Designing an antibody against a pentatricopeptide repeat protein

The target is a pentatricopeptide repeat-containing protein from the fabid plants, possibly a single domain of it. The site is mostly helical, with some loop residues, and mixes aromatic and charged side chains.

Target sequence: MTFDTLISCACEHSQEEAALKLLKKMEEDSCKPGVHTYAPLLKICCRKKRMKVLYFLLDHMFKNDVSIEVGTYSLLVRGLCKNGKLENACSFFEEMVLKGFVPKDSTYKMLIEELQVKGMEKEKKHIEKLMLQAKEKPNV

The binder is an antibody Fv, numbered sequentially along each chain rather than by an antibody scheme.

Starting design: VH: QVQLQQSAAELARPGASVKMSCKASGYTSSRAIIHWIKQRPGQGLEWIGYIIFLSGKTEYNQKFRDKTTLTADKSSSTAYMQLSSLTSEDSAVYYCARMNYFFGLLEYWGQGTLVTVSA VL: QAVVTQESALTTSPGETVTLTCRSSTGALADDYYVNWVQEKPDHLFTGLIGGDNERNPGVPARFSGSLIGDKAALTITGAQTEDEAIYFCALTHRRRAVFGGGTKLTVL

Predicted structure:
């Protein structure tokens, strides 16, 4: 049974402490965490509004040179939106587009609606421009 | 260990331009946000602006908008600041500092680049 | 634009608890404002201490802690040590733009 499977199972049962201990054990055993290791942890942090833990995991993930795939970008943009962290959500949306990914319409609409509710007009216009650019310049 | 290595001191005449560098080492994250800060002798700190390596996006303090140009080279993990139309008011130590992308913490600072503007 | 005000100087003794303050001219701060505390030691040696949601930078001693209530941020050193003698700057950040305070010179005698 792999560490990724155990971590995912712990997260599904809301056992985030156990999942974090498994991540630590994985590193101690010289098993290198990947994006699939972090994804369930990021998801539960967003759902439980554990923003400090989320940011710690993201920072740790990036310091270990773990790249973000399109599914993880969508998870982060949507999770940050739902937690009112709109500037960070915009930053991940922009990063996704600059890496050549095309955001899903549902993710885009969620972010735009939240920016409009919060009166963040400059950010809203920027996200609209990025989405148009992404649809007209698909990644190579 | 993250380190920010800044370029050597600059001596320049009024009206000239100088370009300084800030090279990050220890890891090569393209998500680094590099801020630039000015400190004149016996004075506090003035925020100049920042650049995000990943996007090349810049923001400037309005006071420095016509004075400074921020650029970055992602492949070398090096940020640059150019000061134009130098005057004696530009004589200062200029720091680069890395802000954590997620927490907004100015966690690591360069050693500073001294710019002296004299006739 | 916001003006950030700090005490110009404070004196403490080894083992004492000292609190440095940082106040914004714009009043109570919204949730998207953050406070950074930065230490300047001799020869322009700058170190980030605390930032974001008062998160301590890795390697910063536990005696340093931060708080933000309304328009007032505080840096508390519980059990000051002689090596804590330095100039301490706070910076308010909003959407990654920063405004620095004037700095507080802390003397430990």
């Amino acid at each position: 049974m792999t560490f990724d499977t155990l971590i995912s199972c712990a997260c599904e049962h809301s056992q985030e402490e156990a999942a974090l201990k498994l991540l630590k054990k994985m590193e101690e055993d010289s098993c290198k965490p990947g994006v699939h290791t972090y994804a369930p942890l990021l998801k539960i942090c967003c759902r439980k509004k554990r923003m400090k833990v989320l940011y710690f995991l993201l920072d740790h993930m990036f310091k270990n040179d773990v790249s973000i795939e399109v599914g993880t970008y969508s998870l982060l943009v949507r999770g940050l939106c739902k937690n009112g962290k709109l500037e960070n959500a915009c930053s991940f949306f922009e990063e996704m587009v600059l890496k050549g990914f095309v955001p899903k319409d549902s993710t885009y609409k969620m972010l735009i609606e939240e920016l409009q509710v919060k009166g963040m007009e400059k950010e809203k216009k920027h996200i609209e421009k990025l989405m148009l650019q992404a649809k007209e310049k698909p990644n190579v | 260990q993250v380190q920010l290595q800044q370029s050597a001191a600059e001596l320049a005449r009024p009206g000239a331009s100088v370009k300084m560098s800030c090279k990050a080492s220890g890891y090569t994250s393209s998500r680094a946000i590099i801020h630039w800060i000015k400190q004149r002798p016996g004075q506090g700190l003035e925020w100049i602006g920042y650049i995000i390596f990943l996007s090349g996006k810049t923001e400037y303090n309005q006071k420095f908008r016509d004075k400074t140009t921020l650029t970055a080279d992602k492949s070398s993990s090096t940020a640059y600041m150019q000061l134009s139309s130098l005057t004696s008011e530009d004589s200062a130590v200029y720091y680069c500092a890395r802000m954590n992308y997620f927490f907004g913490l100015l966690e690591y600072w360069g050693q500073g680049t001294l710019v002296t503007v004299s006739a | 634009q916001a003006v950030v005000t700090q005490e110009s100087a404070l004196t403490t003794s080894p083992g004492e608890t000292v609190t440095l303050t940082c106040r914004s001219s714009t009043g109570a701060l919204a949730d998207d404002y953050y406070v950074n505390w930065v230490q300047e030691k001799p020869d322009h040696l700058f170190t980030g201490l605390i930032g974001g949601d008062n998160e301590r930078n890795p390697g910063v001693p536990a005696r340093f802690s931060g708080s933000l209530i309304g328009d007032k941020a505080a840096l508390t050193i519980t059990g000051a040590q002689t090596e804590d003698e330095a100039i301490y700057f706070c910076a308010l950040t909003h959407r990654r733009r920063a405004v620095f305070g004037g700095g507080t010179k802390l003397t430990v005698l």

All structures and binding effects here are computed, not measured. Each candidate is built from and compared with the current lead, initially the starting design.

Problem: Which way, if any, does heavy-chain tyrosine 101 to histidine move predicted binding?

Solution: Neither way; it stays about level, and the lead stands. In CDR-H3, the tyrosine rests against target Ser91, whereas histidine rests against target Phe62. The smaller ring seems to trade one contact for a comparable one.

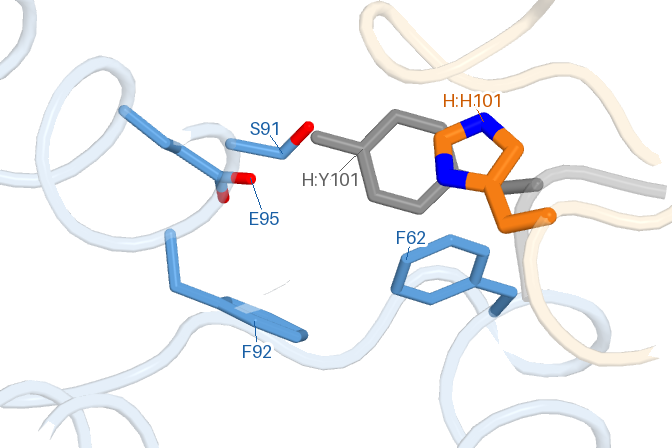
Heavy-chain tyrosine 101 to histidine near target Phe62, Ser91, Phe92 and Glu95, with the old side chain gray, the new one orange and the target blue. Dashes in these pictures mark polar contacts in a single prediction; only those that persist from model to model count as bonds in the text.

Problem: Does heavy-chain arginine 31 to lysine reduce predicted affinity?

Solution: Yes, it appears to fall, so arginine stays. This CDR-H1 residue packs against target Phe62 and Glu95 and forms a salt bridge with the latter, despite the like charge of target Lys99 nearby. The lysine candidate cannot be placed reliably, suggesting that positive charge alone is insufficient.

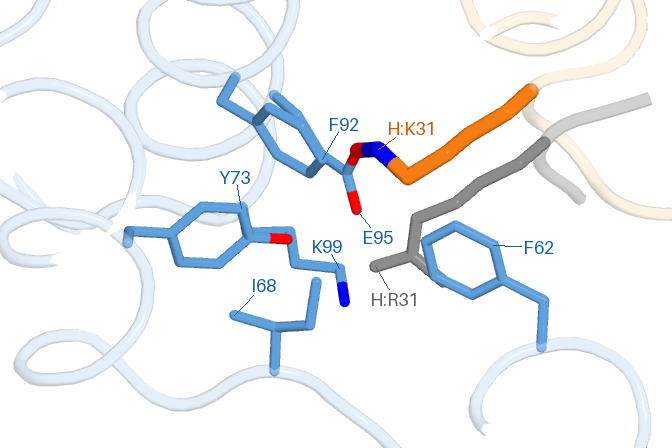
Heavy-chain arginine 31 to lysine, with target Phe62, Glu95 and Lys99.

Problem: How does heavy-chain arginine 31 to serine stack up against the current lead?

Solution: Behind it in predicted binding, and it is dropped. Its placement is also uncertain. Short, neutral serine presumably supplies neither the salt bridge to target Glu95 nor the packing against target Phe62.

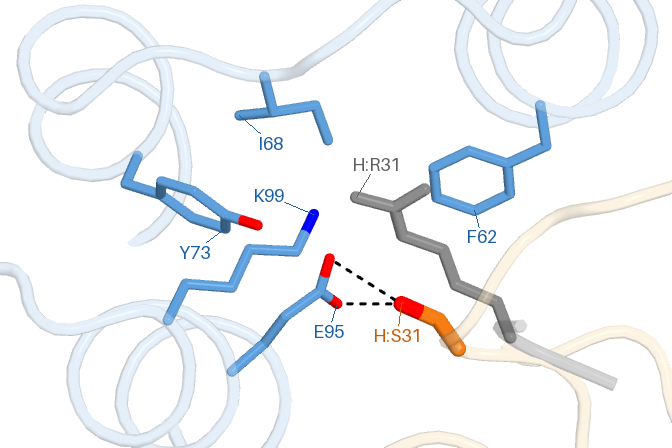
Heavy-chain arginine 31 to serine, with target Phe62, Glu95 and Lys99.

Problem: Where does binding go with heavy-chain phenylalanine 102 to glutamate, heavy-chain phenylalanine 103 to tryptophan and light-chain aspartate 53 to serine?

Solution: Sharply downward in the prediction, and none is kept. In the lead, heavy-chain Phe102 lies against target Tyr55, Leu58, Phe62 and Phe92, and heavy-chain Phe103 against target Tyr55. Light-chain Asp53 only grazes target Lys52. No dependable arrangement emerges for the candidate. Putting a charge into that hydrophobic patch is a plausible cause, though the substitutions are not separated.

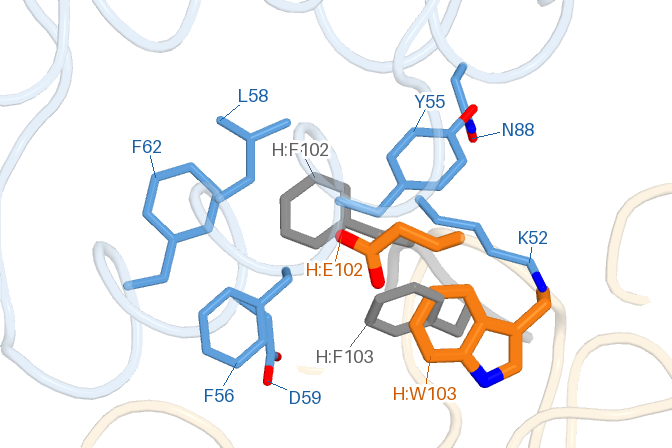
Heavy-chain phenylalanine 102 to glutamate and phenylalanine 103 to tryptophan, overlaid on the earlier pose near target Tyr55, Leu58 and Phe62.

Problem: Does heavy-chain serine 55 to valine weaken binding?

Solution: No, predicted affinity rises, and this becomes the current lead. In CDR-H2, serine merely brushes target Glu94 and Leu98, while valine packs against that leucine. The added nonpolar contact probably explains the gain, even though light-chain Glu55 stops packing against target Lys52.

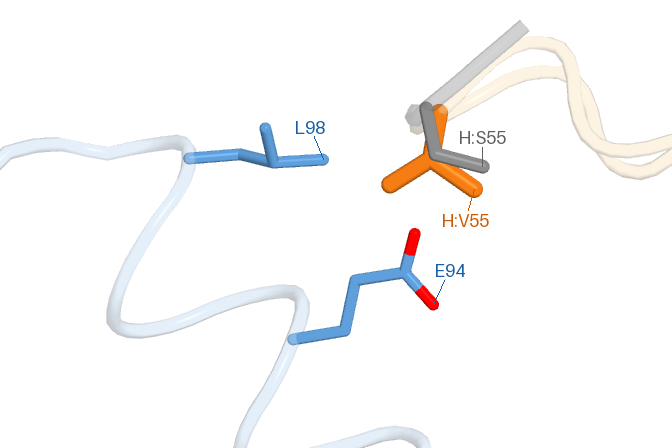
Heavy-chain serine 55 to valine, with target Glu94 and Leu98.

Problem: How does heavy-chain lysine 57 to arginine compare with the current lead?

Solution: Its predicted binding comes out ahead, and it is carried forward. This CDR-H2 lysine has no lasting contact with the target. Arginine packs against target Glu94 and His126 and forms a salt bridge with the glutamate. Its longer reach and broad guanidinium group likely make the difference.

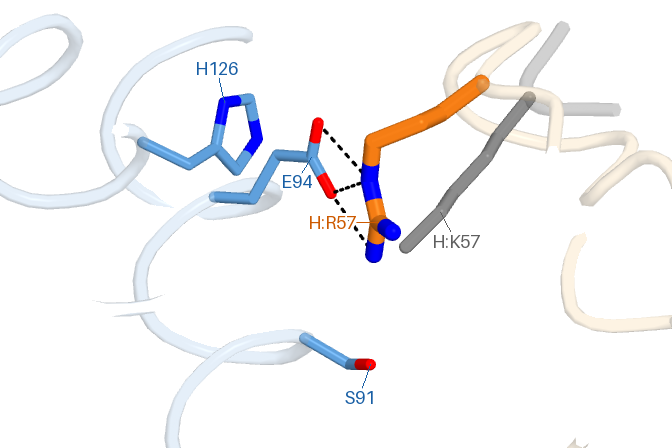
Heavy-chain lysine 57 to arginine, with target Ser91, Glu94 and His126.

Problem: In what direction do heavy-chain tyrosine 101 to asparagine, heavy-chain phenylalanine 102 to leucine and light-chain arginine 95 to lysine move binding?

Solution: Steeply downward, by the computation, so the lead is unchanged. The original residues pack, respectively, against target Ser91, the target's hydrophobic patch, and target Glu87 and Met120. The candidate has no trustworthy placement. Smaller side chains may leave these surfaces poorly covered, but no single substitution can be blamed.

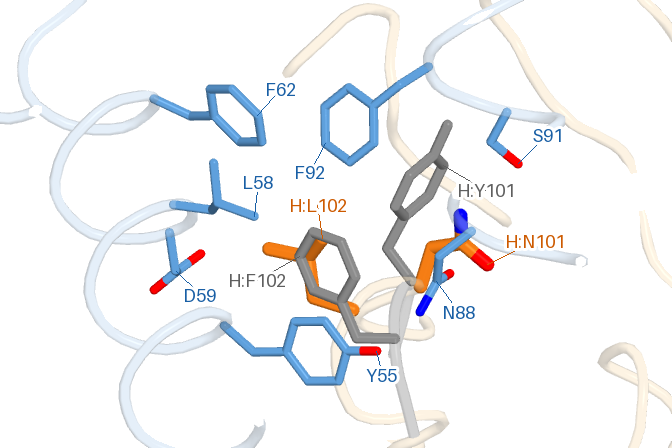
Heavy-chain tyrosine 101 to asparagine and phenylalanine 102 to leucine, with target Tyr55, Leu58, Ser91 and Phe92.

Problem: Do heavy-chain phenylalanine 102 to tyrosine, heavy-chain phenylalanine 103 to lysine and light-chain glutamate 55 to leucine lower affinity?

Solution: No, computed affinity increases, and all three enter the lead. Heavy-chain Tyr102 keeps the hydrophobic packing, hydrogen bonds to the side chain and backbone of target Asp59, and bonds through its own backbone to target Asn88. Heavy-chain Lys103 gives up the phenylalanine's contact with target Lys52, stays against target Tyr55 and forms a salt bridge with target Asp59. Light-chain Leu55 replaces a salt bridge to target Lys52 with packing.

Elsewhere, heavy-chain Leu54 takes over target Leu98 from heavy-chain Val55, heavy-chain Arg57 hydrogen bonds to target His126, and heavy-chain Tyr101 reaches target Phe92. Engaging the target's aspartate looks useful, but the credit belongs to the set.

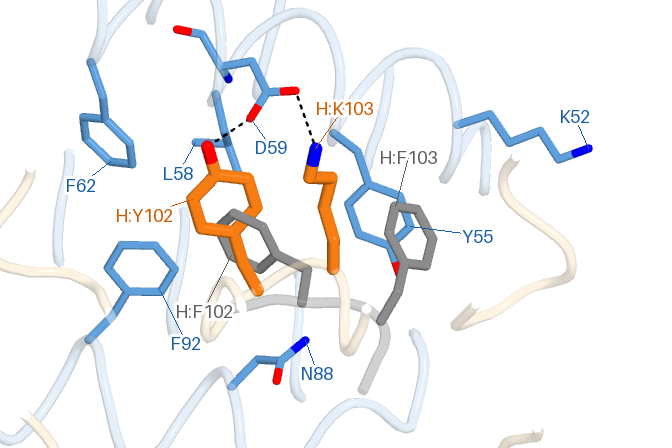
Heavy-chain phenylalanine 102 to tyrosine and phenylalanine 103 to lysine, with target Tyr55, Asp59, Phe62 and Asn88.

Problem: How does light-chain arginine 96 to leucine measure up to the current lead?

Solution: Far behind in predicted binding, and it is set aside. This CDR-L3 arginine packs against target Glu87 and hydrogen bonds to its backbone and to target Asn88 and Ser91. Leucine's side chain cannot donate hydrogen bonds, which may be why the candidate finds no settled position.

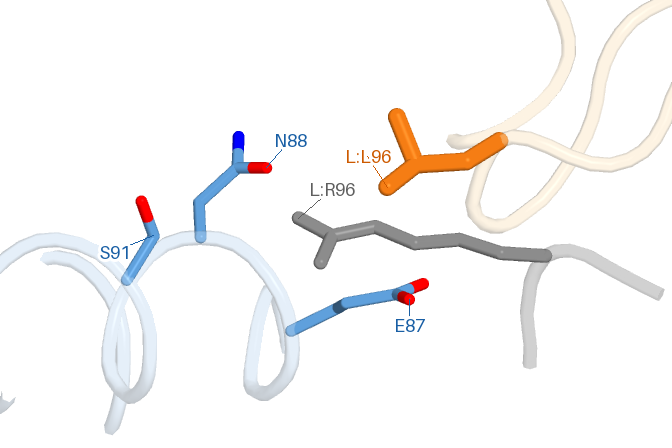
Light-chain arginine 96 to leucine, with target Glu87, Asn88 and Ser91.

Problem: Which way does binding shift with heavy-chain valine 55 to serine, tyrosine 101 to phenylalanine and lysine 103 to methionine?

Solution: Strongly downward in the model, so the lead holds. Ser55 hydrogen bonds to target Glu94, where valine packs. Phe101 keeps target Ser91 but loses target Phe92 and the hydrogen bond the lead's tyrosine now makes to target Glu95. Met103 touches target Asp59 without a salt bridge and leaves target Tyr55.

Heavy-chain Tyr102 also loses its hydrogen bonds, and heavy-chain Glu107 comes unfavorably near target Asp59. New contacts from heavy-chain Ser29 to target Phe62 and heavy-chain Asn100 to target Asp59 apparently cannot offset the combined losses.

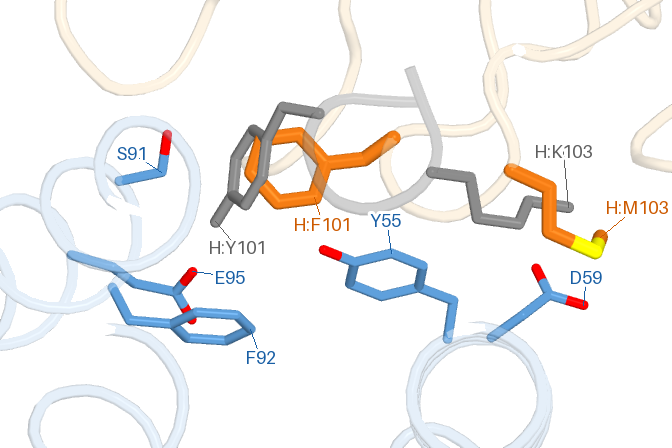
Heavy-chain tyrosine 101 to phenylalanine and lysine 103 to methionine, with target Tyr55, Asp59, Phe92 and Glu95.

Problem: Does light-chain arginine 96 to tyrosine cost affinity?

Solution: Yes, predicted affinity drops greatly, and arginine remains. The candidate's placement is unreliable. A hydroxyl on a rigid ring probably cannot reproduce arginine's bonds to target Glu87, Asn88 and Ser91.

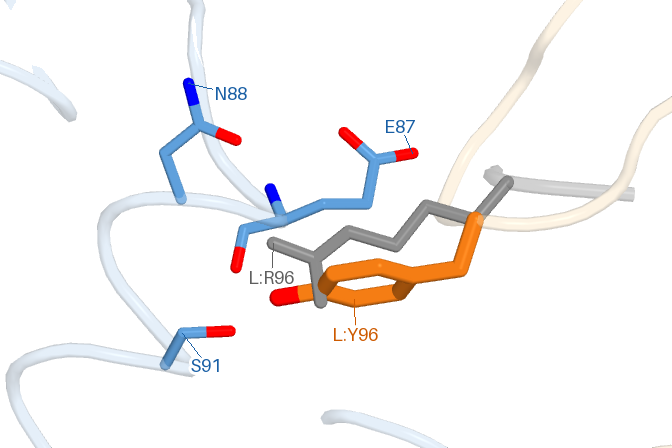
Light-chain arginine 96 to tyrosine, overlaid on the earlier pose near target Glu87, Asn88 and Ser91.

Problem: Where does light-chain arginine 96 to asparagine stand against the current lead?

Solution: Far behind in computed binding, so it is discarded. Again no convincing arrangement appears. Asparagine can donate hydrogen bonds but is short and neutral. Together, the replacements suggest that this part of the target favors a long, positively charged donor.

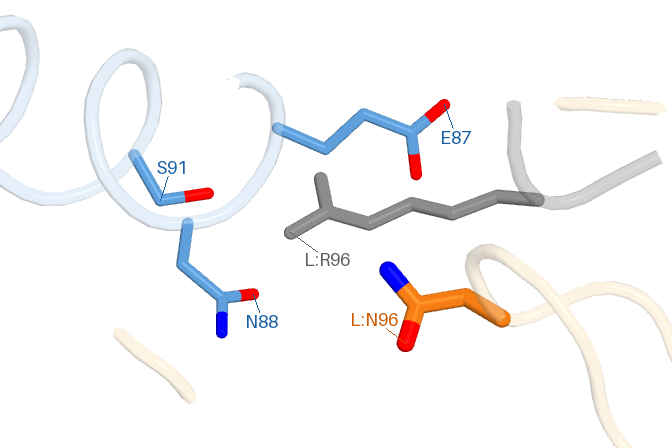
Light-chain arginine 96 to asparagine, with target Glu87, Asn88 and Ser91.

Problem: How do heavy-chain serine 30 to glutamate and light-chain asparagine 54 to aspartate move binding, if at all?

Solution: Upward in the prediction, and both join the lead. Heavy-chain position 30 makes no steady target contact before or after, and light-chain position 54, in CDR-L2, only skims target Lys52 either way. The contacts do not explain this gain.

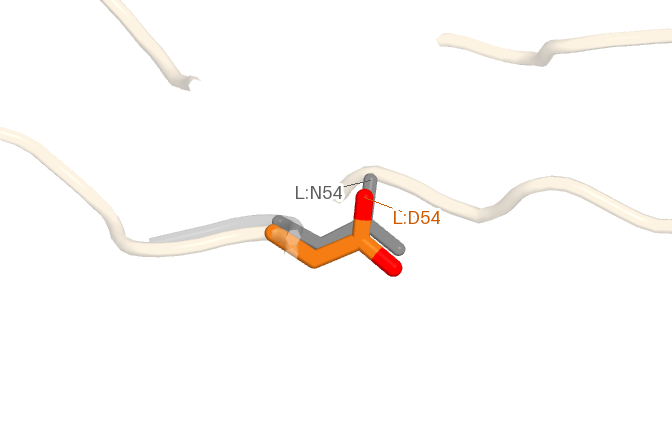
Light-chain asparagine 54 to aspartate, with no target residue near enough to draw.

Problem: Does heavy-chain tyrosine 101 to phenylalanine diminish affinity?

Solution: Yes, modelled affinity declines, and tyrosine stays. The ring still packs against target Ser91 and Phe92, but the hydrogen bond to target Glu95 disappears, a likely cost. Histidine's earlier tie came in a design that lacked this bond.

The light chain shifts too. Its Asp54 and Leu55 engage target Lys52, but its Asp32 nears the like-charged target Glu87, and its Arg95 loses a hydrogen bond to the backbone of target Lys118.

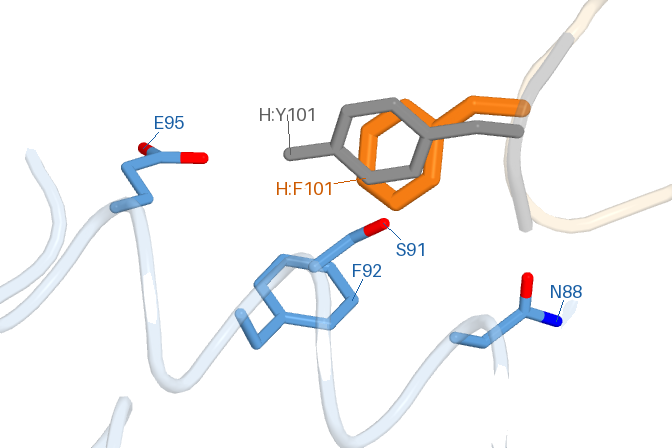
Heavy-chain tyrosine 101 to phenylalanine, with target Ser91, Phe92 and Glu95.

Problem: How does a candidate with heavy-chain arginine 31 to histidine, heavy-chain lysine 103 to asparagine and light-chain aspartate 54 to asparagine fare against the current lead?

Solution: Its predicted binding trails badly, and nothing is kept. The heavy-chain substitutions remove the salt-bridge partners of target Glu95 and Asp59, while the light-chain residue has only a faint contact to lose. With no credible placement, their separate effects are unclear.

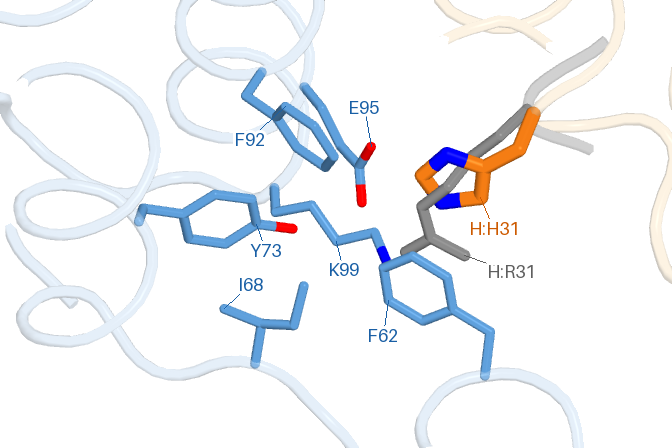
Heavy-chain arginine 31 to histidine, overlaid on the earlier pose near target Phe62, Glu95 and Lys99.

Problem: In what direction does heavy-chain arginine 31 to histidine alone take binding?

Solution: Far downward, as computed, and the lead stands. The candidate cannot be positioned with confidence. Shorter and mostly neutral, histidine is probably a poor stand-in for arginine's salt bridge to target Glu95.

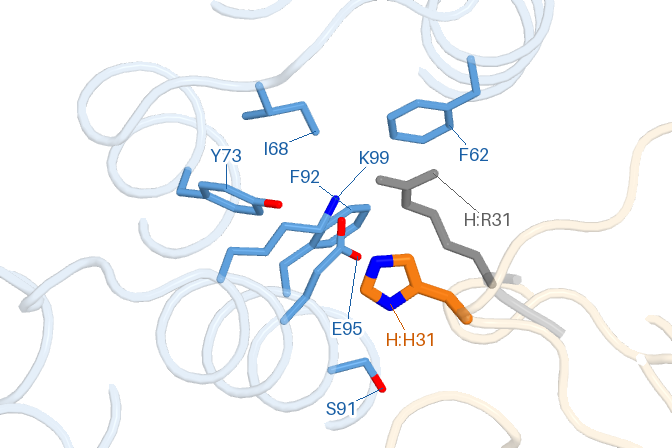
Heavy-chain arginine 31 to histidine, overlaid on the earlier pose near target Phe62, Phe92 and Glu95.

Problem: Do heavy-chain arginine 31 to histidine and tyrosine 101 to phenylalanine together reduce affinity?

Solution: Yes, predicted affinity falls, and neither is adopted. His31 keeps the packing against target Phe62 but offers target Glu95 a hydrogen bond instead of a salt bridge. Phe101 keeps its packing but loses its bond to that glutamate, and heavy-chain Tyr27 loses its bonds to the backbone of target Phe62 and Lys63. The contacts do not explain why the drop is milder than with histidine alone.

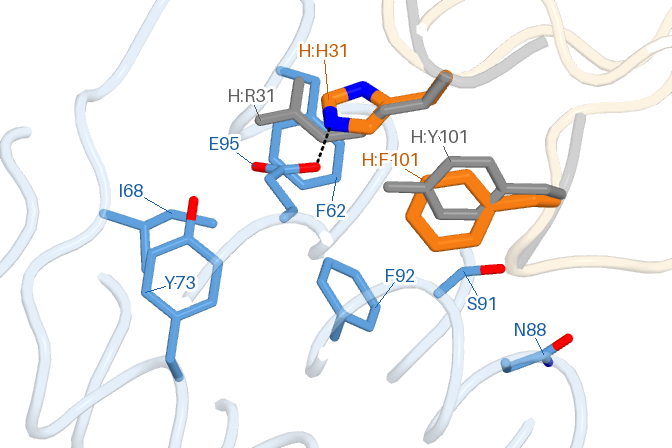
Heavy-chain arginine 31 to histidine and tyrosine 101 to phenylalanine, with target Phe62, Ser91, Phe92 and Glu95.

The best design overall carries heavy-chain Glu30, Val55, Arg57, Tyr102 and Lys103 with light-chain Asp54 and Leu55. It is predicted to bind far better than the start, with a confidently modelled interface.

Final design: VH: QVQLQQSAAELARPGASVKMSCKASGYTSERAIIHWIKQRPGQGLEWIGYIIFLVGRTEYNQKFRDKTTLTADKSSSTAYMQLSSLTSEDSAVYYCARMNYYKGLLEYWGQGTLVTVSA VL: QAVVTQESALTTSPGETVTLTCRSSTGALADDYYVNWVQEKPDHLFTGLIGGDDLRNPGVPARFSGSLIGDKAALTITGAQTEDEAIYFCALTHRRRAVFGGGTKLTVL

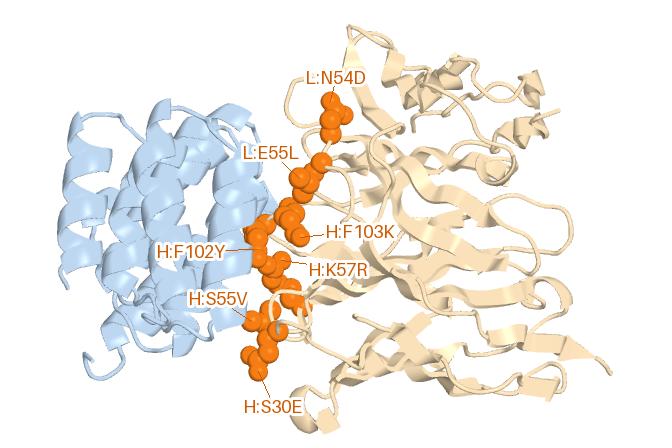
The final complex, with the target pale blue, the binder pale orange and side chains that differ from the start as orange spheres.

The predictions favor an aromatic center surrounded by long, positive side chains. Heavy-chain Tyr102 covers target Leu58, Phe62 and Phe92 and, with heavy-chain Lys103, engages target Asp59, though this pair is only tested in combination. Heavy-chain Tyr101 adds packing and a hydroxyl for target Glu95. Arginine is preferred at heavy-chain 31 for target Glu95, at heavy-chain 57 for target Glu94 and His126, and at light-chain 96 for target Glu87, Asn88 and Ser91. Valine suits heavy-chain 55 better than serine does. At the rim, heavy-chain Glu59 and light-chain Asp31 and Asp53 pair with target Lys122, Lys118 and Lys85, respectively.

The predictions argue against replacing those arginines, even with lysine where that is tried, and against removing the hydroxyl of heavy-chain Tyr101. Less certainly, they disfavor a charged or smaller residue at heavy-chain 102 and a neutral one at heavy-chain 103 once Tyr102 is in place.